The target is the bacterial molybdopterin synthase sulfur carrier subunit.

Target sequence: MKVRVLFFGHLKDRSGECEQVDAPSSATVKDVLDILCERHPELLQWLGFTRVAVNMEYASPDTPLREGDEVALLPPMSGG

Starting minibinder sequence: SEKEIEDAKEQLRYYYKMLQRLYEKEPGGREIVREDAKEVIRAIENGEGDFSSDDLEKLKDIVEKLQ

In silico complex, binder last:
């Protein structure tokens, strides 16, 4: 299945604004994050501090995904 | 930096849309993760994003009801 990943804040500097991910039909948020970290190893240092939303609703790593879902990665906003 | 400010505004706008969706689906309030709601309140109080004063008051009210 195909999901669209949206990158916010400083995550855009290395990954761009969005990326499409092909994942197994039973994939969860964690499965997509694992794929992204293989493509962008630099994300590993930020994932522990990054919130995830699916279709504009907060999600956990166990949240199941469906075809066409939108996964947003929301890092801590800087105070600057 | 101007880029950091624009990035923060984009992210704050996304959070605002998330809260609006929760309010529209359940106007009596819906509990979500409290820590994320407090983070949105803090950003609004610091004047981040393009919010009117009426929008800020509505957002504060919604976030308080999520407790």
């Amino acid at each position: 299945m195909k999901v669209r990943v949206l990158f916010f804040g400083h995550l855009k500097d290395r990954s761009g604004e969005c990326e499409q991910v092909d994942a197994p039909s039973s994939a969860t948020v964690k499965d997509v994050l694992d794929i992204l970290c293989e493509r962008h190893p630099e994300l590993l240092q930020w994932l522990g501090f990054t919130r995830v939303a699916v279709n504009m609703e907060y999600a956990s790593p166990d949240t199941p995904l469906r075809e066409g879902d939108e996964v947003a990665l929301l890092p801590p906003m800087s105070g600057g | 930096s101007e880029k950091e400010i624009e990035d923060a505004k984009e992210q704050l706008r996304y959070y605002y849309k998330m809260l609006q969706r929760l309010y529209e689906k359940e106007p009596g309030g819906r509990e979500i993760v409290r820590e994320d709601a407090k983070e949105v309140i803090r950003a609004i109080e610091n004047g981040e994003g393009d919010f009117s004063s009426d929008d800020l008051e509505k957002l504060k009210d919604i976030v308080e009801k999520l407790q």

Structures and outcomes alike are computed rather than measured, with effects on binding judged from the interfaces of predicted complexes.

## Trial 1: Y14V+R21V

For variant Y14V+R21V, predicted target affinity is lower than for the parent sequence, the best design so far. In the parent, binder Tyr14 rests against target Phe8, Met56, Ala72 and Leu74, and binder Arg21 against target Met56. The variant cannot be placed reliably on the target. Valine may be too short to cover this nonpolar surface, and it is a poor helix former, but the two effects cannot be separated. Both substitutions are discarded.

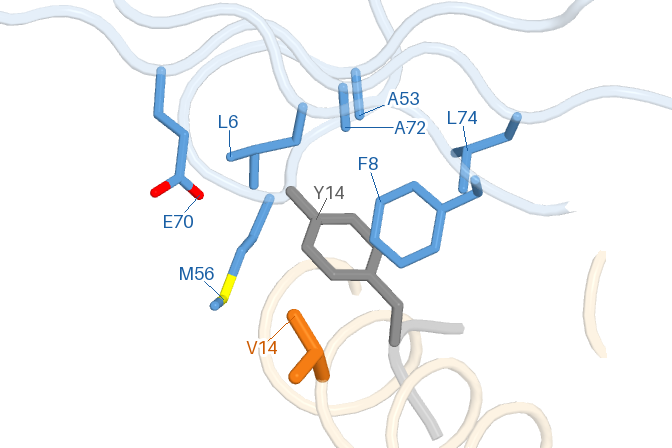
Y14V, with the variant superposed on the parent's pose, showing the old side chain in gray, the new one in orange, and target residues including Phe8, Met56, Ala72 and Leu74 in blue. Here and below, any dashes link polar atoms that lie close in one sampled model; the text goes by what most predictions agree on, which may be fewer bonds.

## Trial 2: Q11M

When Q11M is introduced, the modelled complex is about as tight as before. Binder Gln11 lies against target Phe8, Leu74 and Met77 and hydrogen-bonds to the backbone of Pro75. Methionine would exchange that bond for a more hydrophobic side chain, but the variant's pose is too uncertain to show what it touches. The parent sequence stands.

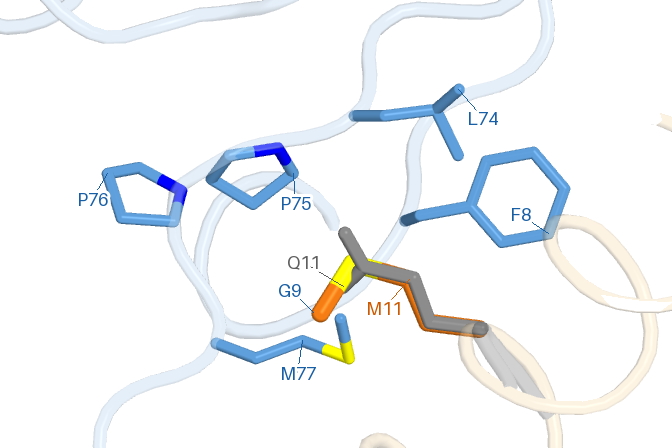
Q11M beside target Phe8, Leu74, Pro75 and Met77.

## Trial 3: D7Y+L22S+V33I

The computed verdict on D7Y+L22S+V33I is beneficial. Binder Asp7 forms a salt bridge with target Lys12 but sits near the like charge of Asp13. Its replacement, Tyr7, lies along target Gly9, His10, Lys12 and Asp13 and hydrogen-bonds to Asp13. Binder Ser22 only grazes target Tyr58, and binder Ile33 makes no lasting contact. Relief of repulsion and broader packing at position 7 plausibly help, although no substitution is tested alone. This variant becomes the parent sequence.

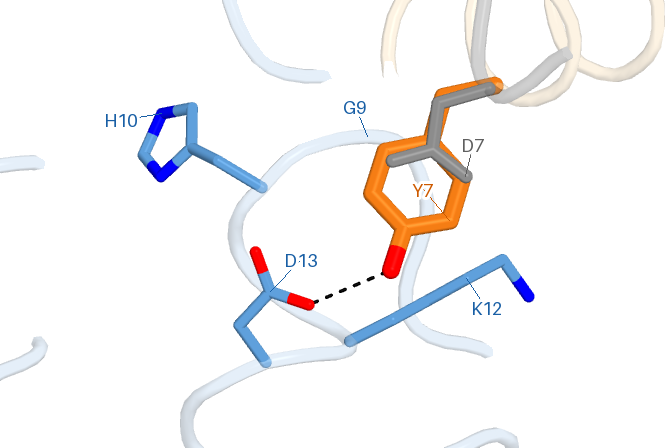
D7Y beside target Gly9, His10, Lys12 and Asp13.

## Trial 4: I32E

I32E is predicted to do essentially nothing to binding. Ile32, on the binder's second helix, touches target Tyr58. Glutamate keeps that contact and reaches target Arg51 without forming a salt bridge, while binder Asp36 stops packing against the same arginine. Gain and loss may cancel, and Ile32 stays.

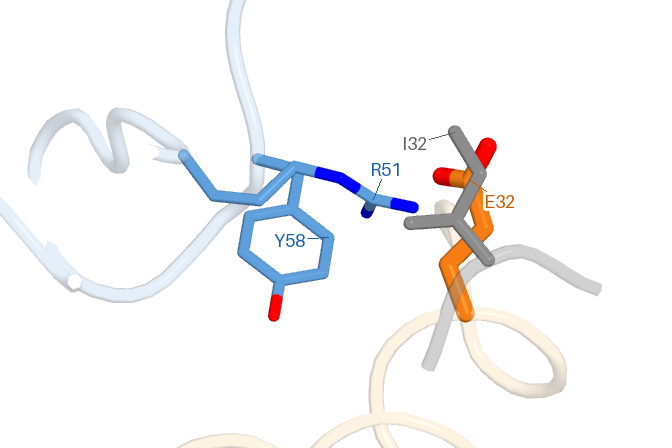
I32E beside target Arg51 and Tyr58.

## Trial 5: Q11M

With Q11M made in the current parent sequence, predicted engagement of the target intensifies greatly. Binder Met11 gives up glutamine's hydrogen bond and settles among target Phe8, Pro75 and Met77. Binder Tyr15 now hydrogen-bonds to the backbone of target Leu74 and Pro75 and touches Arg51, while binder Tyr7 loses its hold on target Asp13.

Methionine probably suits this nonpolar site and may free the target backbone for the tyrosine. The same substitution makes little difference in trial 2, so its value depends on the surrounding sequence. Met11 is carried forward.

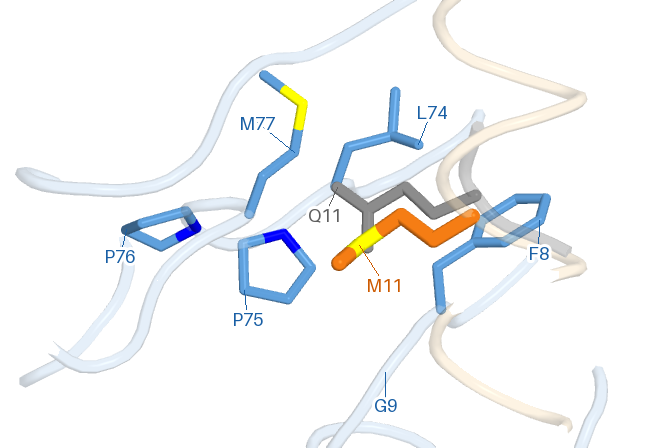
Q11M among target Phe8, Leu74, Pro75 and Met77.

## Trial 6: Y14M+K17F+S22I

Variant Y14M+K17F+S22I has far lower predicted affinity than the parent sequence. In the parent, binder Tyr14 covers the patch around target Phe8, binder Lys17 leans on target Met56, and binder Ser22 hydrogen-bonds to the backbone of target Tyr58. No dependable pose emerges for the variant, so loss of the aromatic ring or the serine hydroxyl is only a possible cause. None of the three is kept.

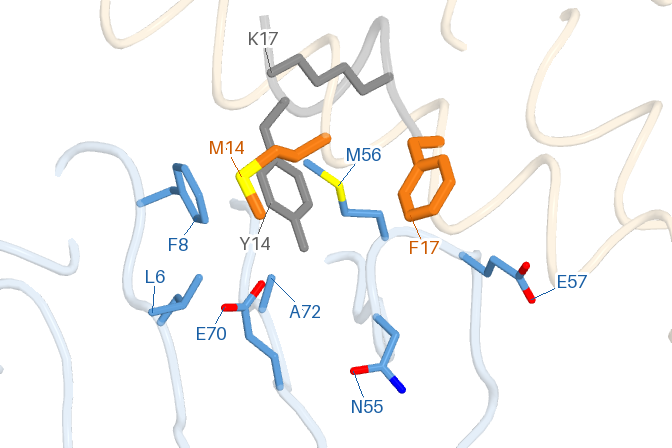
Y14M and K17F, with the variant superposed on the parent's pose, near target Phe8, Met56 and Ala72.

## Trial 7: Y15E

When Y15E is introduced, the predicted complex is much weaker. Binder Tyr15 contacts target Arg51, Leu74 and Met77 and bonds to the backbone of Leu74 and Pro75. Glutamate offers only a hydrogen bond to target Tyr58, and binder Tyr14 and Met18 also lose touch with target Leu74. This single substitution isolates the importance of the tyrosine, which appears to combine ring packing with backbone recognition. Tyr15 is retained.

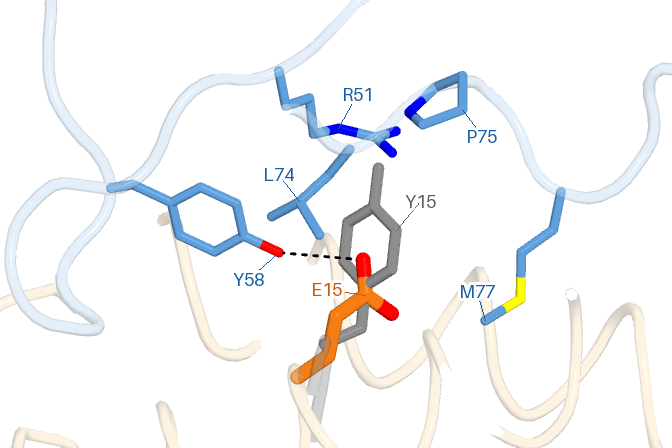
Y15E beside target Arg51, Tyr58, Leu74, Pro75 and Met77.

## Trial 8: G29A+D55E

G29A+D55E is judged beneficial to predicted binding. Neither binder position, 29 in a loop or 55 in the third helix, contacts the target consistently before or after, and binder Tyr15 loses its bond to the backbone of target Leu74. The contacts do not explain the gain. Alanine may stiffen the loop, and glutamate generally favors helices more than aspartate does. Both join the parent sequence.

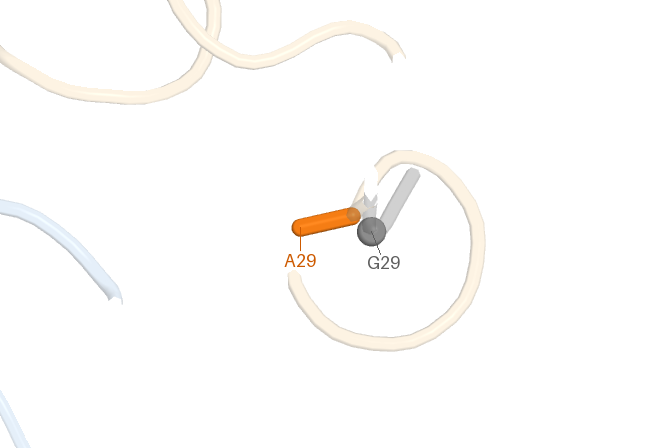
G29A, with no target residue near enough to be drawn.

## Trial 9: E10D+I33L

Relative to the parent sequence, E10D+I33L is expected to reduce binding. Binder Glu10 rests on target Phe8 and forms a salt bridge with Lys12, whereas aspartate, one methylene shorter, scarcely reaches either. Binder residue 33 touches target Tyr58 as either isoleucine or leucine. Lost reach at position 10 is the likelier cause, though it is not isolated. The pair is dropped.

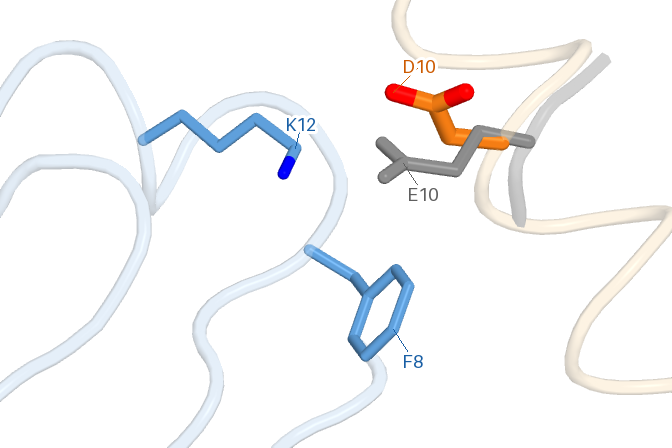
E10D beside target Phe8 and Lys12.

## Trial 10: E26N+V40L

Modelled engagement of the target by E26N+V40L intensifies. Glu26, in a binder loop, sits near the like charge of target Glu57, while asparagine is neutral and hydrogen-bonds to the backbone of target Tyr58. Binder Leu40 touches target Met77, as valine does, and binder Tyr15 regains its bond to target Leu74. Exchanging repulsion for a hydrogen bond probably helps, and the larger leucine may contribute. Both are carried forward.

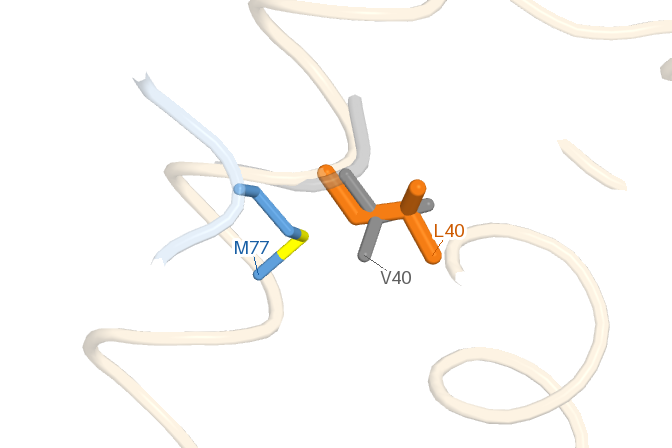
V40L beside target Met77.

## Trial 11: I32Y+D36F

For variant I32Y+D36F, computed affinity is far lower. Binder Asp36 forms a salt bridge with target Arg51, hydrogen-bonds to Tyr58 and touches Met77, but phenylalanine finds no stable contact. At binder position 32, tyrosine keeps target Tyr58 and loses Arg51. This site seems to need polar pairing more than aromatic bulk, and a new salt bridge from binder Glu39 to target Arg51 does not compensate. The parent sequence is unchanged.

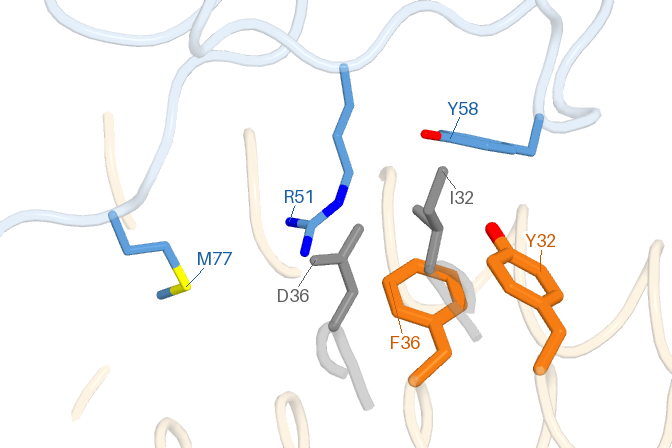
I32Y+D36F beside target Arg51, Tyr58 and Met77.

## Trial 12: L12M+R21E

With L12M+R21E introduced, the complex is predicted to be weaker. Binder Arg21 lies against target Met56 and forms a salt bridge with Glu57, so glutamate replaces an attraction with a like charge. Binder Leu12 touches target Met77, a contact methionine fails to hold. Either loss could account for the result, and neither substitution is kept.

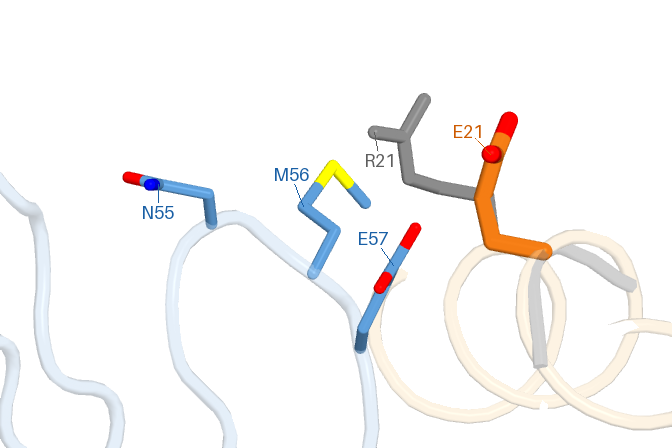
R21E beside target Asn55, Met56 and Glu57.

## Trial 13: Y7E+Y15A+S22N

The computed verdict on Y7E+Y15A+S22N is strongly detrimental. Binder Ala15 keeps only the contact with target Met77, lacking tyrosine's other packing and its bonds to the target backbone. Binder Glu7 still touches target Lys12 but leaves Gly9. Binder Asn22 adds a backbone hydrogen bond to target Met56, which does not rescue the variant. Trial 7 suggests that losing Tyr15 explains much of the decline. The parent sequence stands.

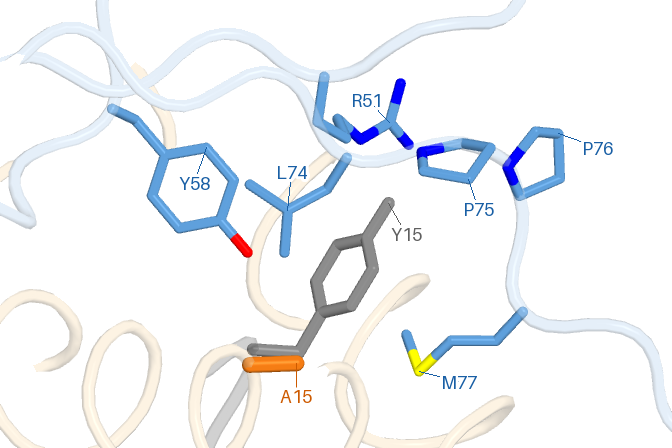
Y15A beside target Arg51, Leu74, Pro75 and Met77.

## Trial 14: Y15K+D36N

Y15K+D36N is predicted to reduce binding sharply. Binder Lys15 merely brushes target Tyr58 and Leu74, with none of tyrosine's bonds to the backbone. Binder Asn36 hydrogen-bonds to target Arg51 but cannot reproduce aspartate's salt bridge. Adding a positive charge and removing a negative one near this arginine probably compounds the loss of the ring. Both substitutions are discarded.

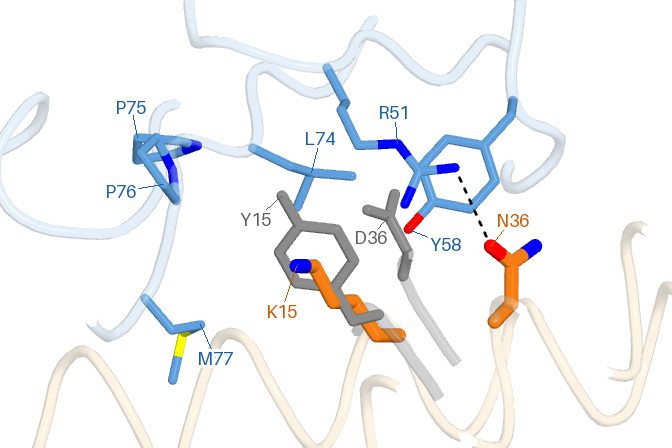
Y15K+D36N beside target Arg51, Tyr58, Leu74 and Met77.

## Trial 15: S22K+D36Q

Predicted engagement of the target by S22K+D36Q wanes markedly. Binder Lys22 loses serine's bond to the backbone of target Tyr58 and finds no steady partner. Binder Gln36 only skims target Tyr58, and the salt bridge to Arg51 disappears. Binder Tyr15 also loses its bonds to the target backbone, suggesting that these contacts depend on one another. The variant is set aside.

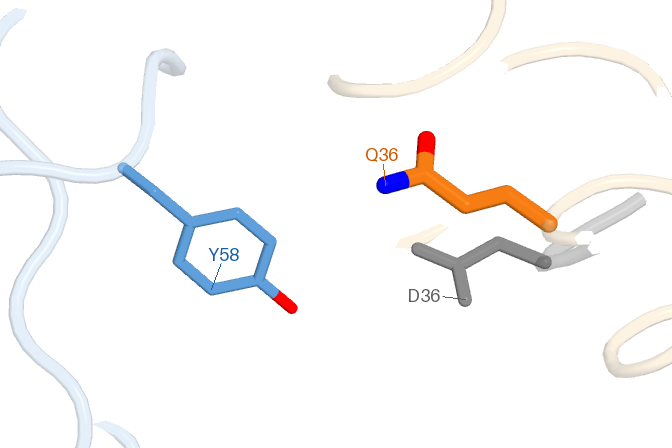
D36Q beside target Tyr58, with the parent binder superposed on the variant's pose.

## Trial 16: Y7E+Y14W+R21T

Variant Y7E+Y14W+R21T has much lower predicted affinity than the parent sequence. Binder Glu7 replaces tyrosine's packing with a like charge near target Asp13. Binder Trp14 reaches target Leu6 but gives up Leu74, and binder Thr21 lacks arginine's salt bridge to target Glu57. Each could be costly, so this trial cannot show whether tryptophan alone is tolerated. None is carried forward.

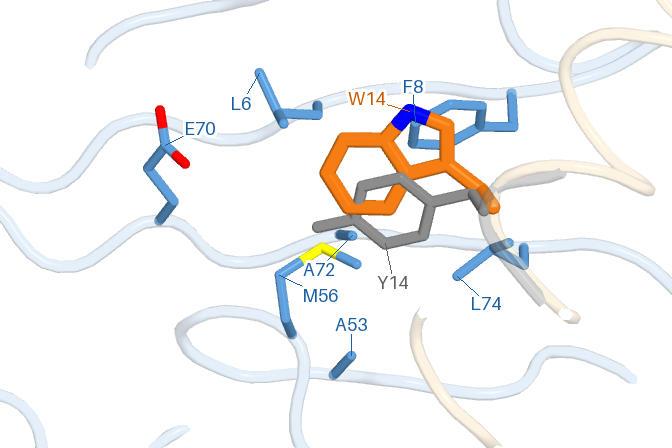
Y14W among target Leu6, Phe8, Met56, Ala72 and Leu74.

## Trial 17: I33V+D36K

When I33V+D36K is introduced, the modelled complex is far weaker. Binder Lys36 puts a positive charge beside target Arg51 in place of a salt bridge, and the smaller binder Val33 no longer holds target Tyr58. Binder Tyr15 again loses its bonds to the target backbone. Charge reversal is a likely cause, in keeping with the other variants lacking Asp36. The parent sequence is retained.

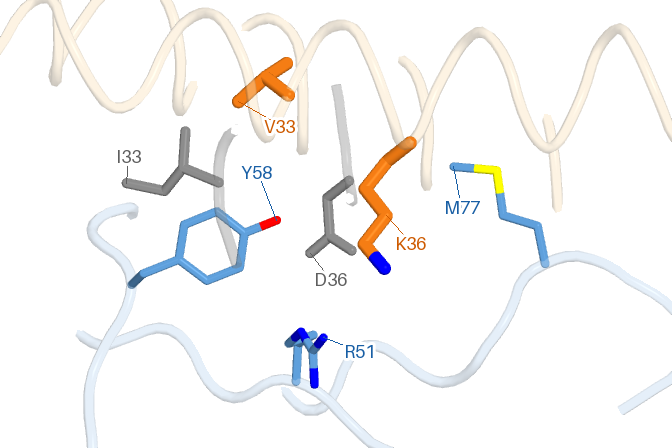
I33V+D36K beside target Arg51, Tyr58 and Met77.

## What the target asks of a binder

The best design overall comes from trial 10 and carries D7Y+Q11M+L22S+E26N+G29A+V33I+V40L+D55E. It is predicted to bind far better than the starting minibinder, with a confidently modelled interface.

Final sequence: SEKEIEYAKEMLRYYYKMLQRSYEKNPGAREIIREDAKELIRAIENGEGDFSSDELEKLKDIVEKLQ

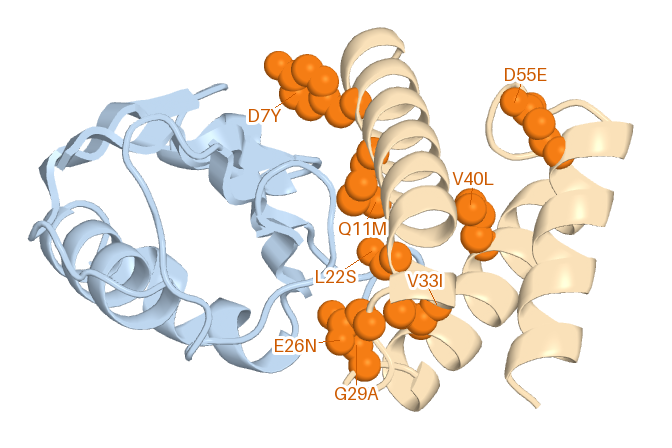
The whole final complex, with the target in pale blue, the binder in pale orange, and side chains that differ from the start as orange spheres.

The predictions favor a first helix that lays large hydrophobic side chains across target Phe8, Met56, Leu74 and Met77. The clearest evidence, from single substitutions, supports a flexible, nonpolar methionine at binder position 11 and a tyrosine at 15 that both packs and bonds to the target backbone. Binder Tyr14 and Met18 complete this surface, although the former is changed only in combinations and the latter never.

Around this core, the predictions favor matched charges with enough reach. Binder Asp36 pairs with target Arg51, binder Arg21 with target Glu57, and binder Glu10 with target Lys12. Every variant lacking Asp36 fares far worse, though each carries another substitution. The favored design also has tyrosine at binder position 7, small neutral polar residues at 22 and 26 that bond to the backbone of target Tyr58, and aliphatic residues at binder positions 33 and 40 against target Tyr58 and Met77, respectively.

The predictions argue against acidic side chains near target Asp13 or Glu57, basic ones near target Arg51, and small or charged replacements for the binder's central tyrosines.